Engineer: The target is a DUF4352 domain-containing protein from Actinomadura, possibly just one domain of it: MNKLTAALVGGAALATTLATALPASADAGHRVAPNASLQGTADVSSAAKMVRTGKIHYYKAKEIRGAKVYGHWYWARKGKAPAFVFVVIKVKDTRGDGKSAGFCYDLSASKTEPAIHDWCLVNRNGNGTTSRFTGALEGGQKFRVYAAVGRLDTKKHIFYTSLVGPKFRVR

The starting design is a 67-residue minibinder: MRKFKLYENTKGMPPEKRKKVEELKKEFFKKLEGADDEEVIELFMEFFFEYRQILGGRNPLFLEDLE

Here is the predicted structure of the unmutated complex.
Amino acid sequence: MNKLTAALVGGAALATTLATALPASADAGHRVAPNASLQGTADVSSAAKMVRTGKIHYYKAKEIRGAKVYGHWYWARKGKAPAFVFVVIKVKDTRGDGKSAGFCYDLSASKTEPAIHDWCLVNRNGNGTTSRFTGALEGGQKFRVYAAVGRLDTKKHIFYTSLVGPKFRVR
Amino acid sequence: MRKFKLYENTKGMPPEKRKKVEELKKEFFKKLEGADDEEVIELFMEFFFEYRQILGGRNPLFLEDLE
């Protein structure tokens, strides 16, 4: 199990104080009728599918020497639950200099989420290759990205950047 | 055969929630066997929904397609 790149900072520990406990095995709020053998809660659950809501938004961070970062995002929703952001991320390594290309991002704070700054996903497969990542994010947070080039320390899980592009607000 | 890597932050995760998450991850990766591109997206979206319900939280998740 390889946990490189996305875990630069332990800020997630602070998020536990803001988390709202949701029932993990929820009967989705269905009320048991007084004299009936209530059935069909699975039918309601099985009918709600995750679907894209709205158009697909394409993005490309400013290309820098050694890294091209691009992809698309869209809103997704399951039933009446709050929507979230689904993002596809492609990281192309464009230079054979022994460094890796990275996708780095910020997420703004929300009422329930602390801000995330400068977390990176890294293509380790060398020049000419493209790594593909799929992400799921809460709605309501600003999402800014940038391309980066650097060296990944796999023991410390730190991406030491030597070149970074400007931050670009994806949404 | 496609291979995937999940990126998550598990620091500070309570042991009982960690057990539930590991069971969920096992089922998720089993379903990914033989999934096409569209199915991977649908499975990941459903996984994310269940993951956040267990934790009460919303750390971003990323899935890398290693193929």

What is the site like?

Analyst: It is a largely hydrophobic surface of strands and loops. The binder's second strand pairs with target R132, T134 and A136, while its second helix lies across target M50, F84 and F86. All structures and outcomes here are model predictions, untested by experiment.

Engineer: Each trial changes the parent, the best binder so far. What happens with F44→M in the second helix and F62→T in the second strand?

Analyst: Predicted affinity drops sharply, and the model cannot place the binder reliably. In the parent, F44 rests on target F86 and T134 through A136, and F62 on target I89, Y105, L121 and G135. Losing aromatic bulk probably leaves these surfaces poorly covered, though neither change can be blamed alone.

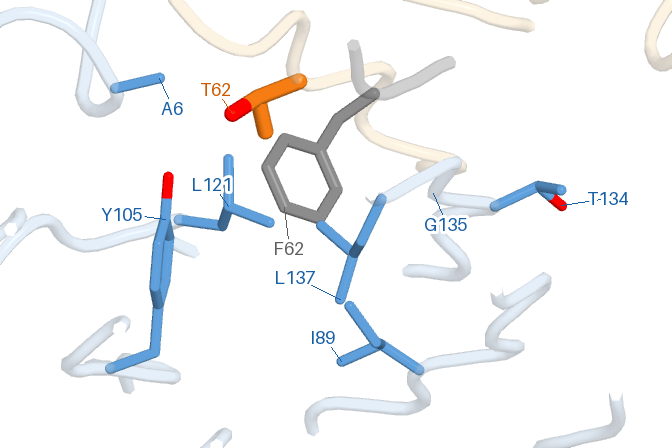
F62→T near target I89, Y105 and L121, overlaid on the parent's pose, with the old side chain gray, the new one orange and target residues blue. Each close-up shows one of several predicted models, with close polar atoms joined by dashes; the description keeps to bonds found in a majority of the models.

Engineer: And K5→L in the first strand, with L61→A in the second?

Analyst: That binder is much less likely to bind, by the model. K5 has no stable contact, and leucine only grazes target A36, L38 and Q39. A61 loses the backbone hydrogen bond L61 makes with target A136, and binder F44 leaves target F86. Weaker strand pairing is a plausible cause, but the changes are not separated.

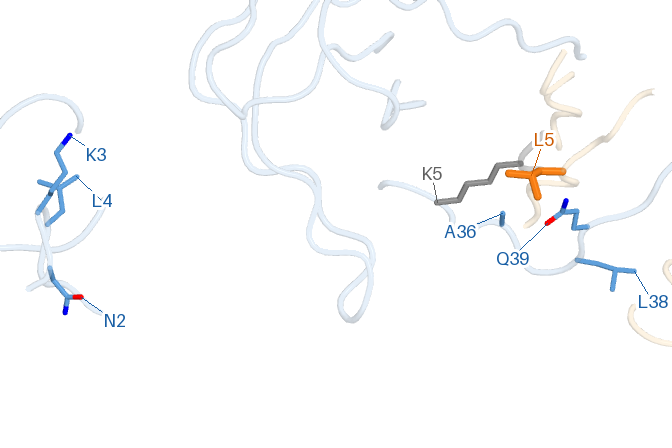
K5→L with target A36, L38 and Q39.

Engineer: What about E46→D in the second helix, plus L61→T?

Analyst: Predicted affinity is far lower, and no dependable pose emerges. The parent's E46 forms a salt bridge with target K78 and a hydrogen bond to the backbone of target M50. Aspartate keeps the charge but may fall short, while threonine may disturb the paired strand.

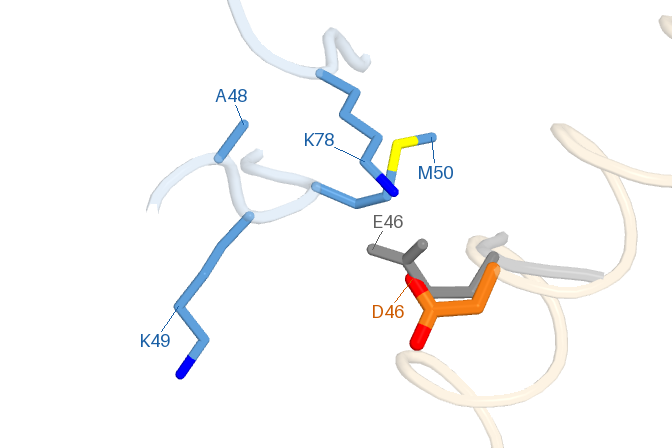
E46→D overlaid on the parent's pose, near target M50 and K78.

Engineer: How does G56→E fare, in the loop after that helix?

Analyst: It brings a large decrease in predicted affinity. G56 has no lasting contact, and glutamate merely brushes target T112. The binder shifts, gaining a hydrogen bond to target E113 and losing the one to target M50. The contacts explain little; perhaps the loop needs a backbone shape that glycine adopts easily.

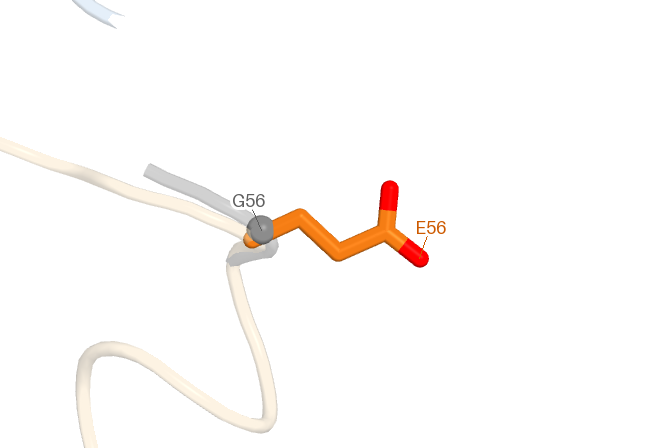
G56→E, with no target residue close enough to draw.

Engineer: What does F49→E do in the second helix?

Analyst: Predicted affinity is essentially unchanged, so the parent stays. Phenylalanine touches target K78 and A81, and glutamate keeps only A81. Meanwhile binder F48 reaches target L137, and binder R52 bonds to the backbone of target P82. The ring appears dispensable, possibly because its neighbors compensate.

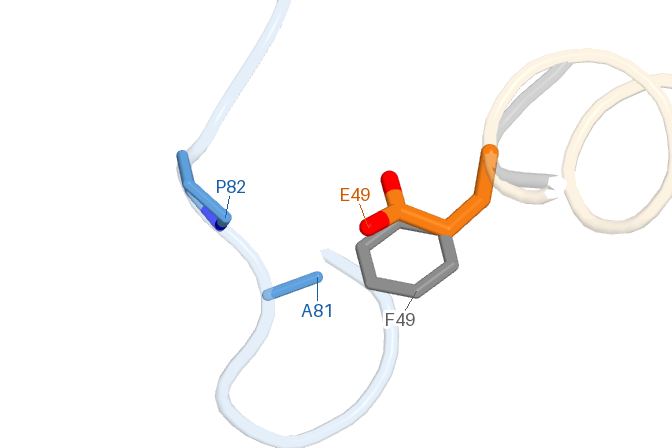
F49→E beside target A81 and P82.

Engineer: Suppose N9→M, in the loop after the first strand, comes with L63→G in the second strand.

Analyst: The model finds binding far less likely and settles on no clear pose. N9 only skims target W119, whereas L63 pairs backbone to backbone with target T134. Glycine's flexibility tends to destabilize strands, making it the likelier culprit, though methionine may contribute.

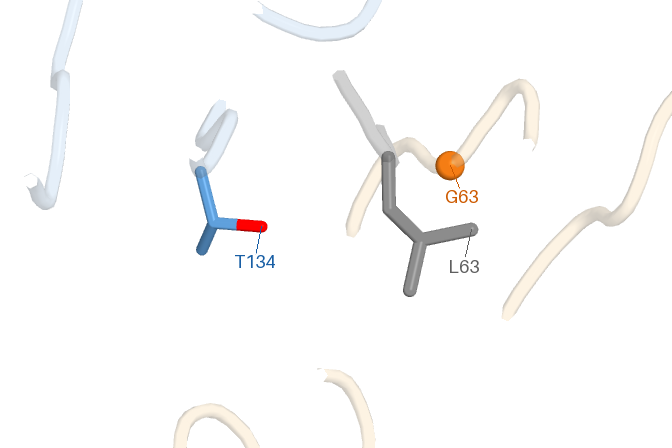
L63→G next to target T134.

Engineer: And N9→P alone?

Analyst: Predicted affinity holds about level, and the change is not kept. The faint contact with target W119 disappears and the pose moves, suggesting that asparagine adds little here.

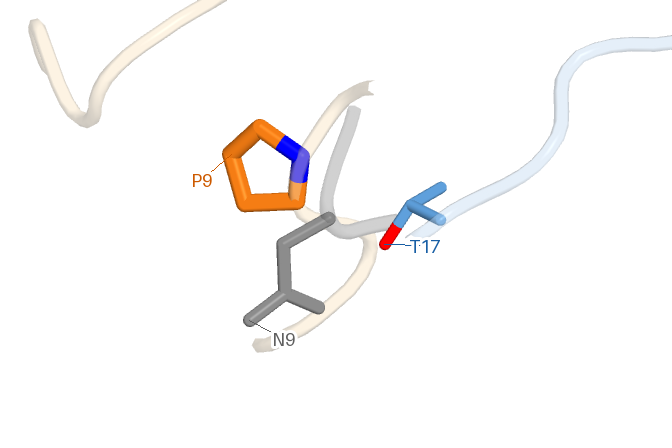
N9→P near target T17.

Engineer: What comes of F48→M in the second helix?

Analyst: Predicted affinity decreases steeply. F48 covers target F84 and A136, but methionine retains only A136. As the binder moves, its F44 loses that same alanine, and its L61 loses the backbone bond to it. The flat ring seems to brace both helix and strand in a way a flexible chain cannot.

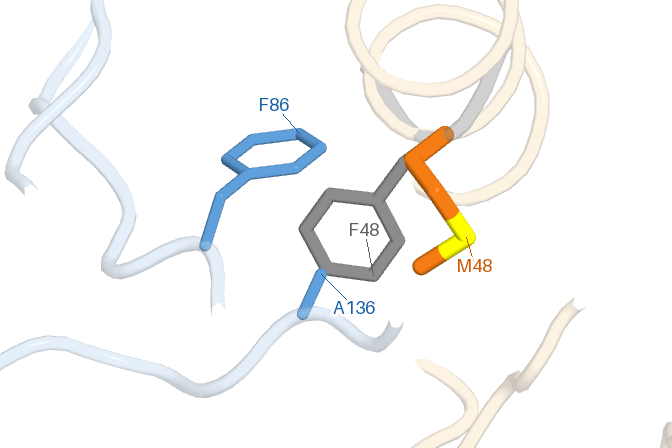
F48→M with target F86 and A136.

Engineer: How about M45→D, in the same helix?

Analyst: By the model, this one is much less likely to bind. Methionine nestles among target M50, Y74 and F86. Aspartate loses Y74, and binder P60 slips off target I116. Burying a short, charged side chain among these hydrophobic groups probably costs hydration with little in return.

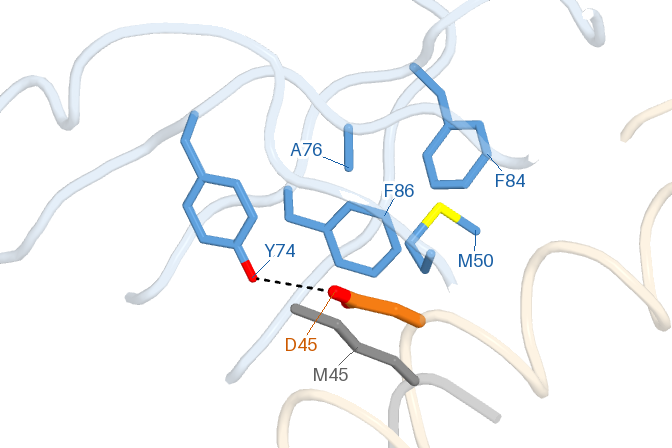
M45→D among target M50, Y74 and F86.

Engineer: What if N9→L is combined with F48→W?

Analyst: Predicted affinity is lower. Yet L9 packs against target W119, and W48 keeps the old contacts while adding target L137 and a hydrogen bond to the backbone of target A136. The cost may lie nearby, where binder F44 loses target F86 and A136. The larger ring could be displacing the helix, although leucine's part is unresolved.

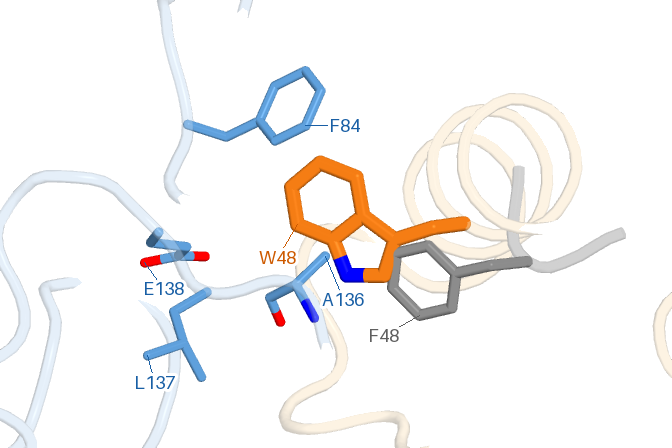
F48→W with target F84, A136 and L137.

Engineer: And R52→G in the second helix, with D65→V in the second strand?

Analyst: There is no real change in predicted affinity, and the parent stands. R52's salt bridge to target E138 goes, as does D65's to target R132, but valine preserves the backbone bond with R132. The binder's loop also gains hydrogen bonds to target P82 and E113. Those salt bridges therefore look replaceable.

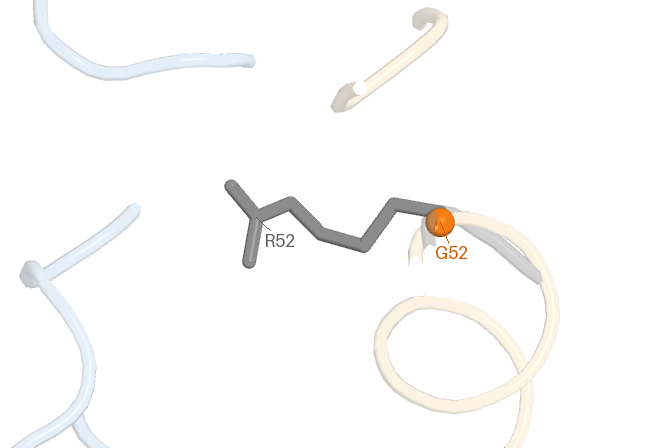
R52→G, with no target residue within drawing range.

Engineer: What is the result of E46→F with L63→P?

Analyst: Predicted affinity falls a long way, leaving no trustworthy pose. Phenylalanine cannot form E46's salt bridge with target K78. Proline lacks the backbone NH used in strand pairing, so it may break L63's link to target T134. Either could account for the loss.

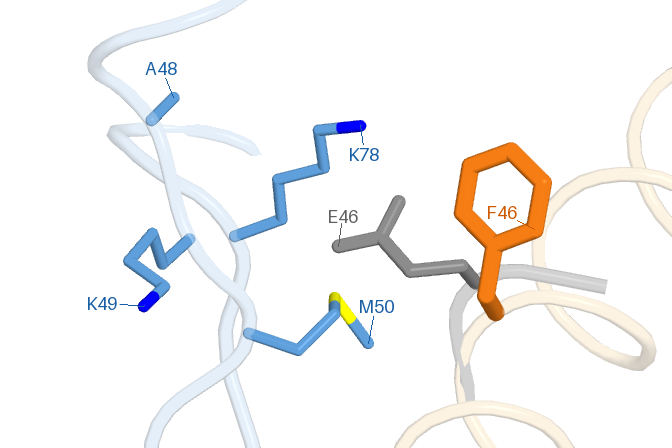
E46→F overlaid on the parent's pose, near target M50 and K78.

Engineer: How does N59→S do, in the loop before the second strand?

Analyst: Predicted affinity increases, and this becomes the parent. Asparagine hardly reaches target E113. Serine sits against target L137 and E138, hydrogen bonding to the E138 backbone and to target Q141. Its small size probably lets the loop settle closer. Binder R52 gains a bond to target P82, while binder E46 loses its bond to target M50, which thus seems inessential.

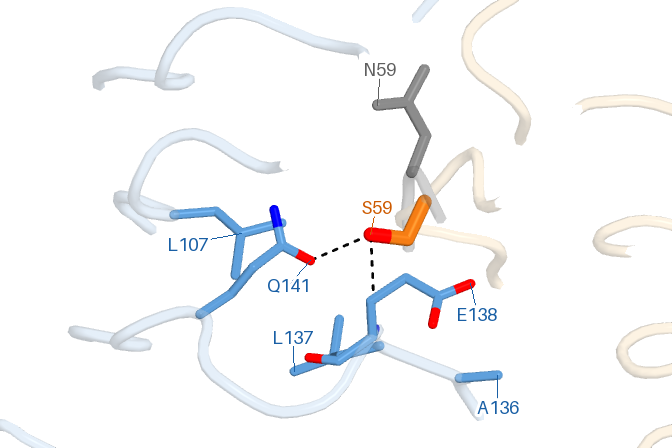
N59→S with target L137, E138 and Q141.

Engineer: With S59 in place, what about P60→I next door?

Analyst: Binding becomes far less likely, by the model. Proline lies against target Y105, L107 and I116, and isoleucine loses Y105. The binder's helix also gives up packing on target K78, F84 and F86. Since both side chains are hydrophobic, proline's rigid shape is probably what matters.

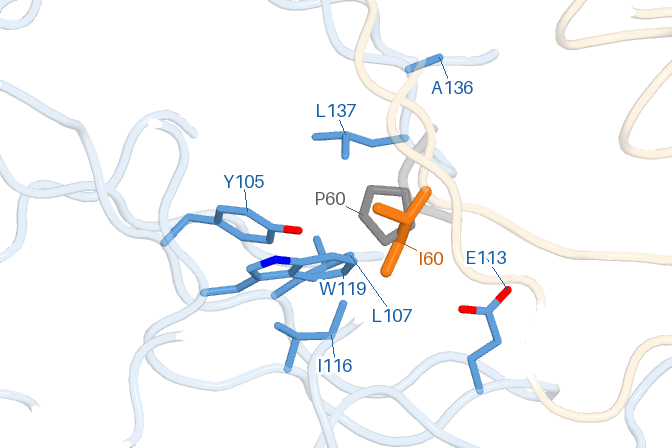
P60→I near target Y105, L107 and I116.

Engineer: And Y7→I in the first strand?

Analyst: That lowers predicted affinity. Tyrosine spans target L121 and F133, while isoleucine keeps F133 and trades L121 for target A15. Helix contacts with target A76 and P82 are also lost. The longer aromatic side chain seems to fit this patch better.

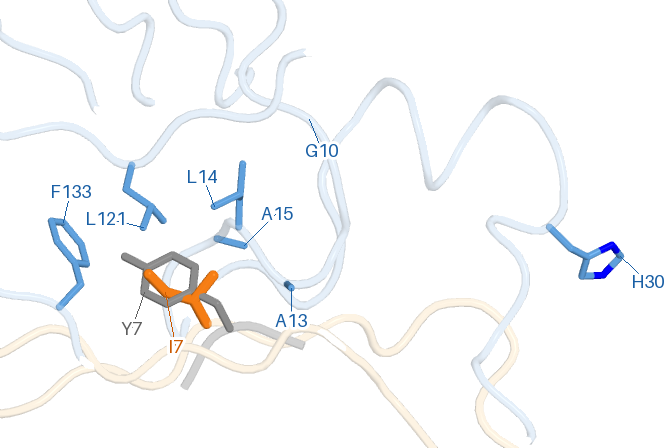
Y7→I with target A15, L121 and F133.

Engineer: What happens with I41→D and F49→E, both in the second helix?

Analyst: Predicted affinity is higher, and both changes are kept. D41 retains isoleucine's contact with target F86 and adds a salt bridge to target R132. E49 stays against target K78 but gives up the ring's contacts with target M50 and A81. Binder R52 now packs on target F84. F49→E alone is neutral on the earlier parent, which points toward D41, an acid with a positive partner nearby. Still, no trial isolates it.

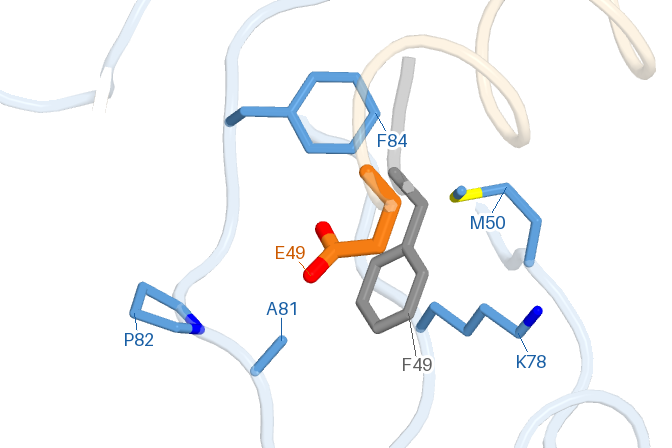
F49→E with target M50, K78 and A81.

Engineer: Which design is best overall?

Analyst: The one carrying I41→D, F49→E and N59→S, with a confidently modelled interface and far higher predicted affinity than the start: MRKFKLYENTKGMPPEKRKKVEELKKEFFKKLEGADDEEVDELFMEFFEEYRQILGGRSPLFLEDLE

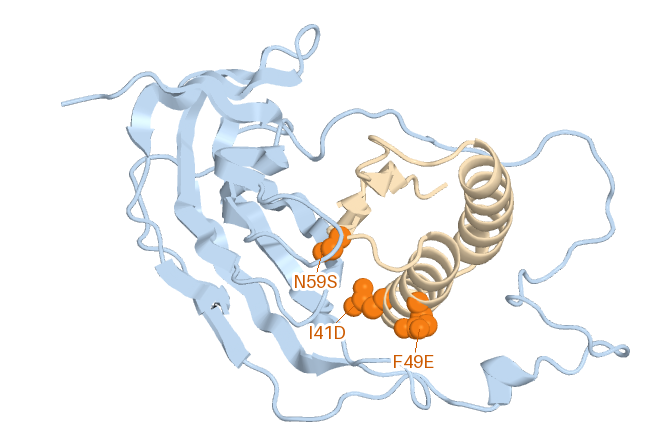
The final complex, with the target pale blue, the binder pale orange and side chains that differ from the start as orange spheres.

Engineer: So what does this target want from a binder?

Analyst: The predictions favor a strand paired with target R132, T134 and A136, beside a helix with a hydrophobic face. Single changes support phenylalanine at binder position 48, methionine at 45, tyrosine at 7, and a loop with glycine at 56, serine at 59 and proline at 60. Binder F44, E46, L61, F62 and L63 also look worth keeping, though that evidence comes from paired changes.

Around the hydrophobic center, the favored design places acids at binder positions 41, 46 and 49, facing target R132 and K78. Binder positions 9, 49, 52 and 65 show some tolerance. The predictions argue against a charge at 45 or trimming the central aromatic side chains and, less firmly, against tryptophan at 48 or glycine or proline within the pairing strand.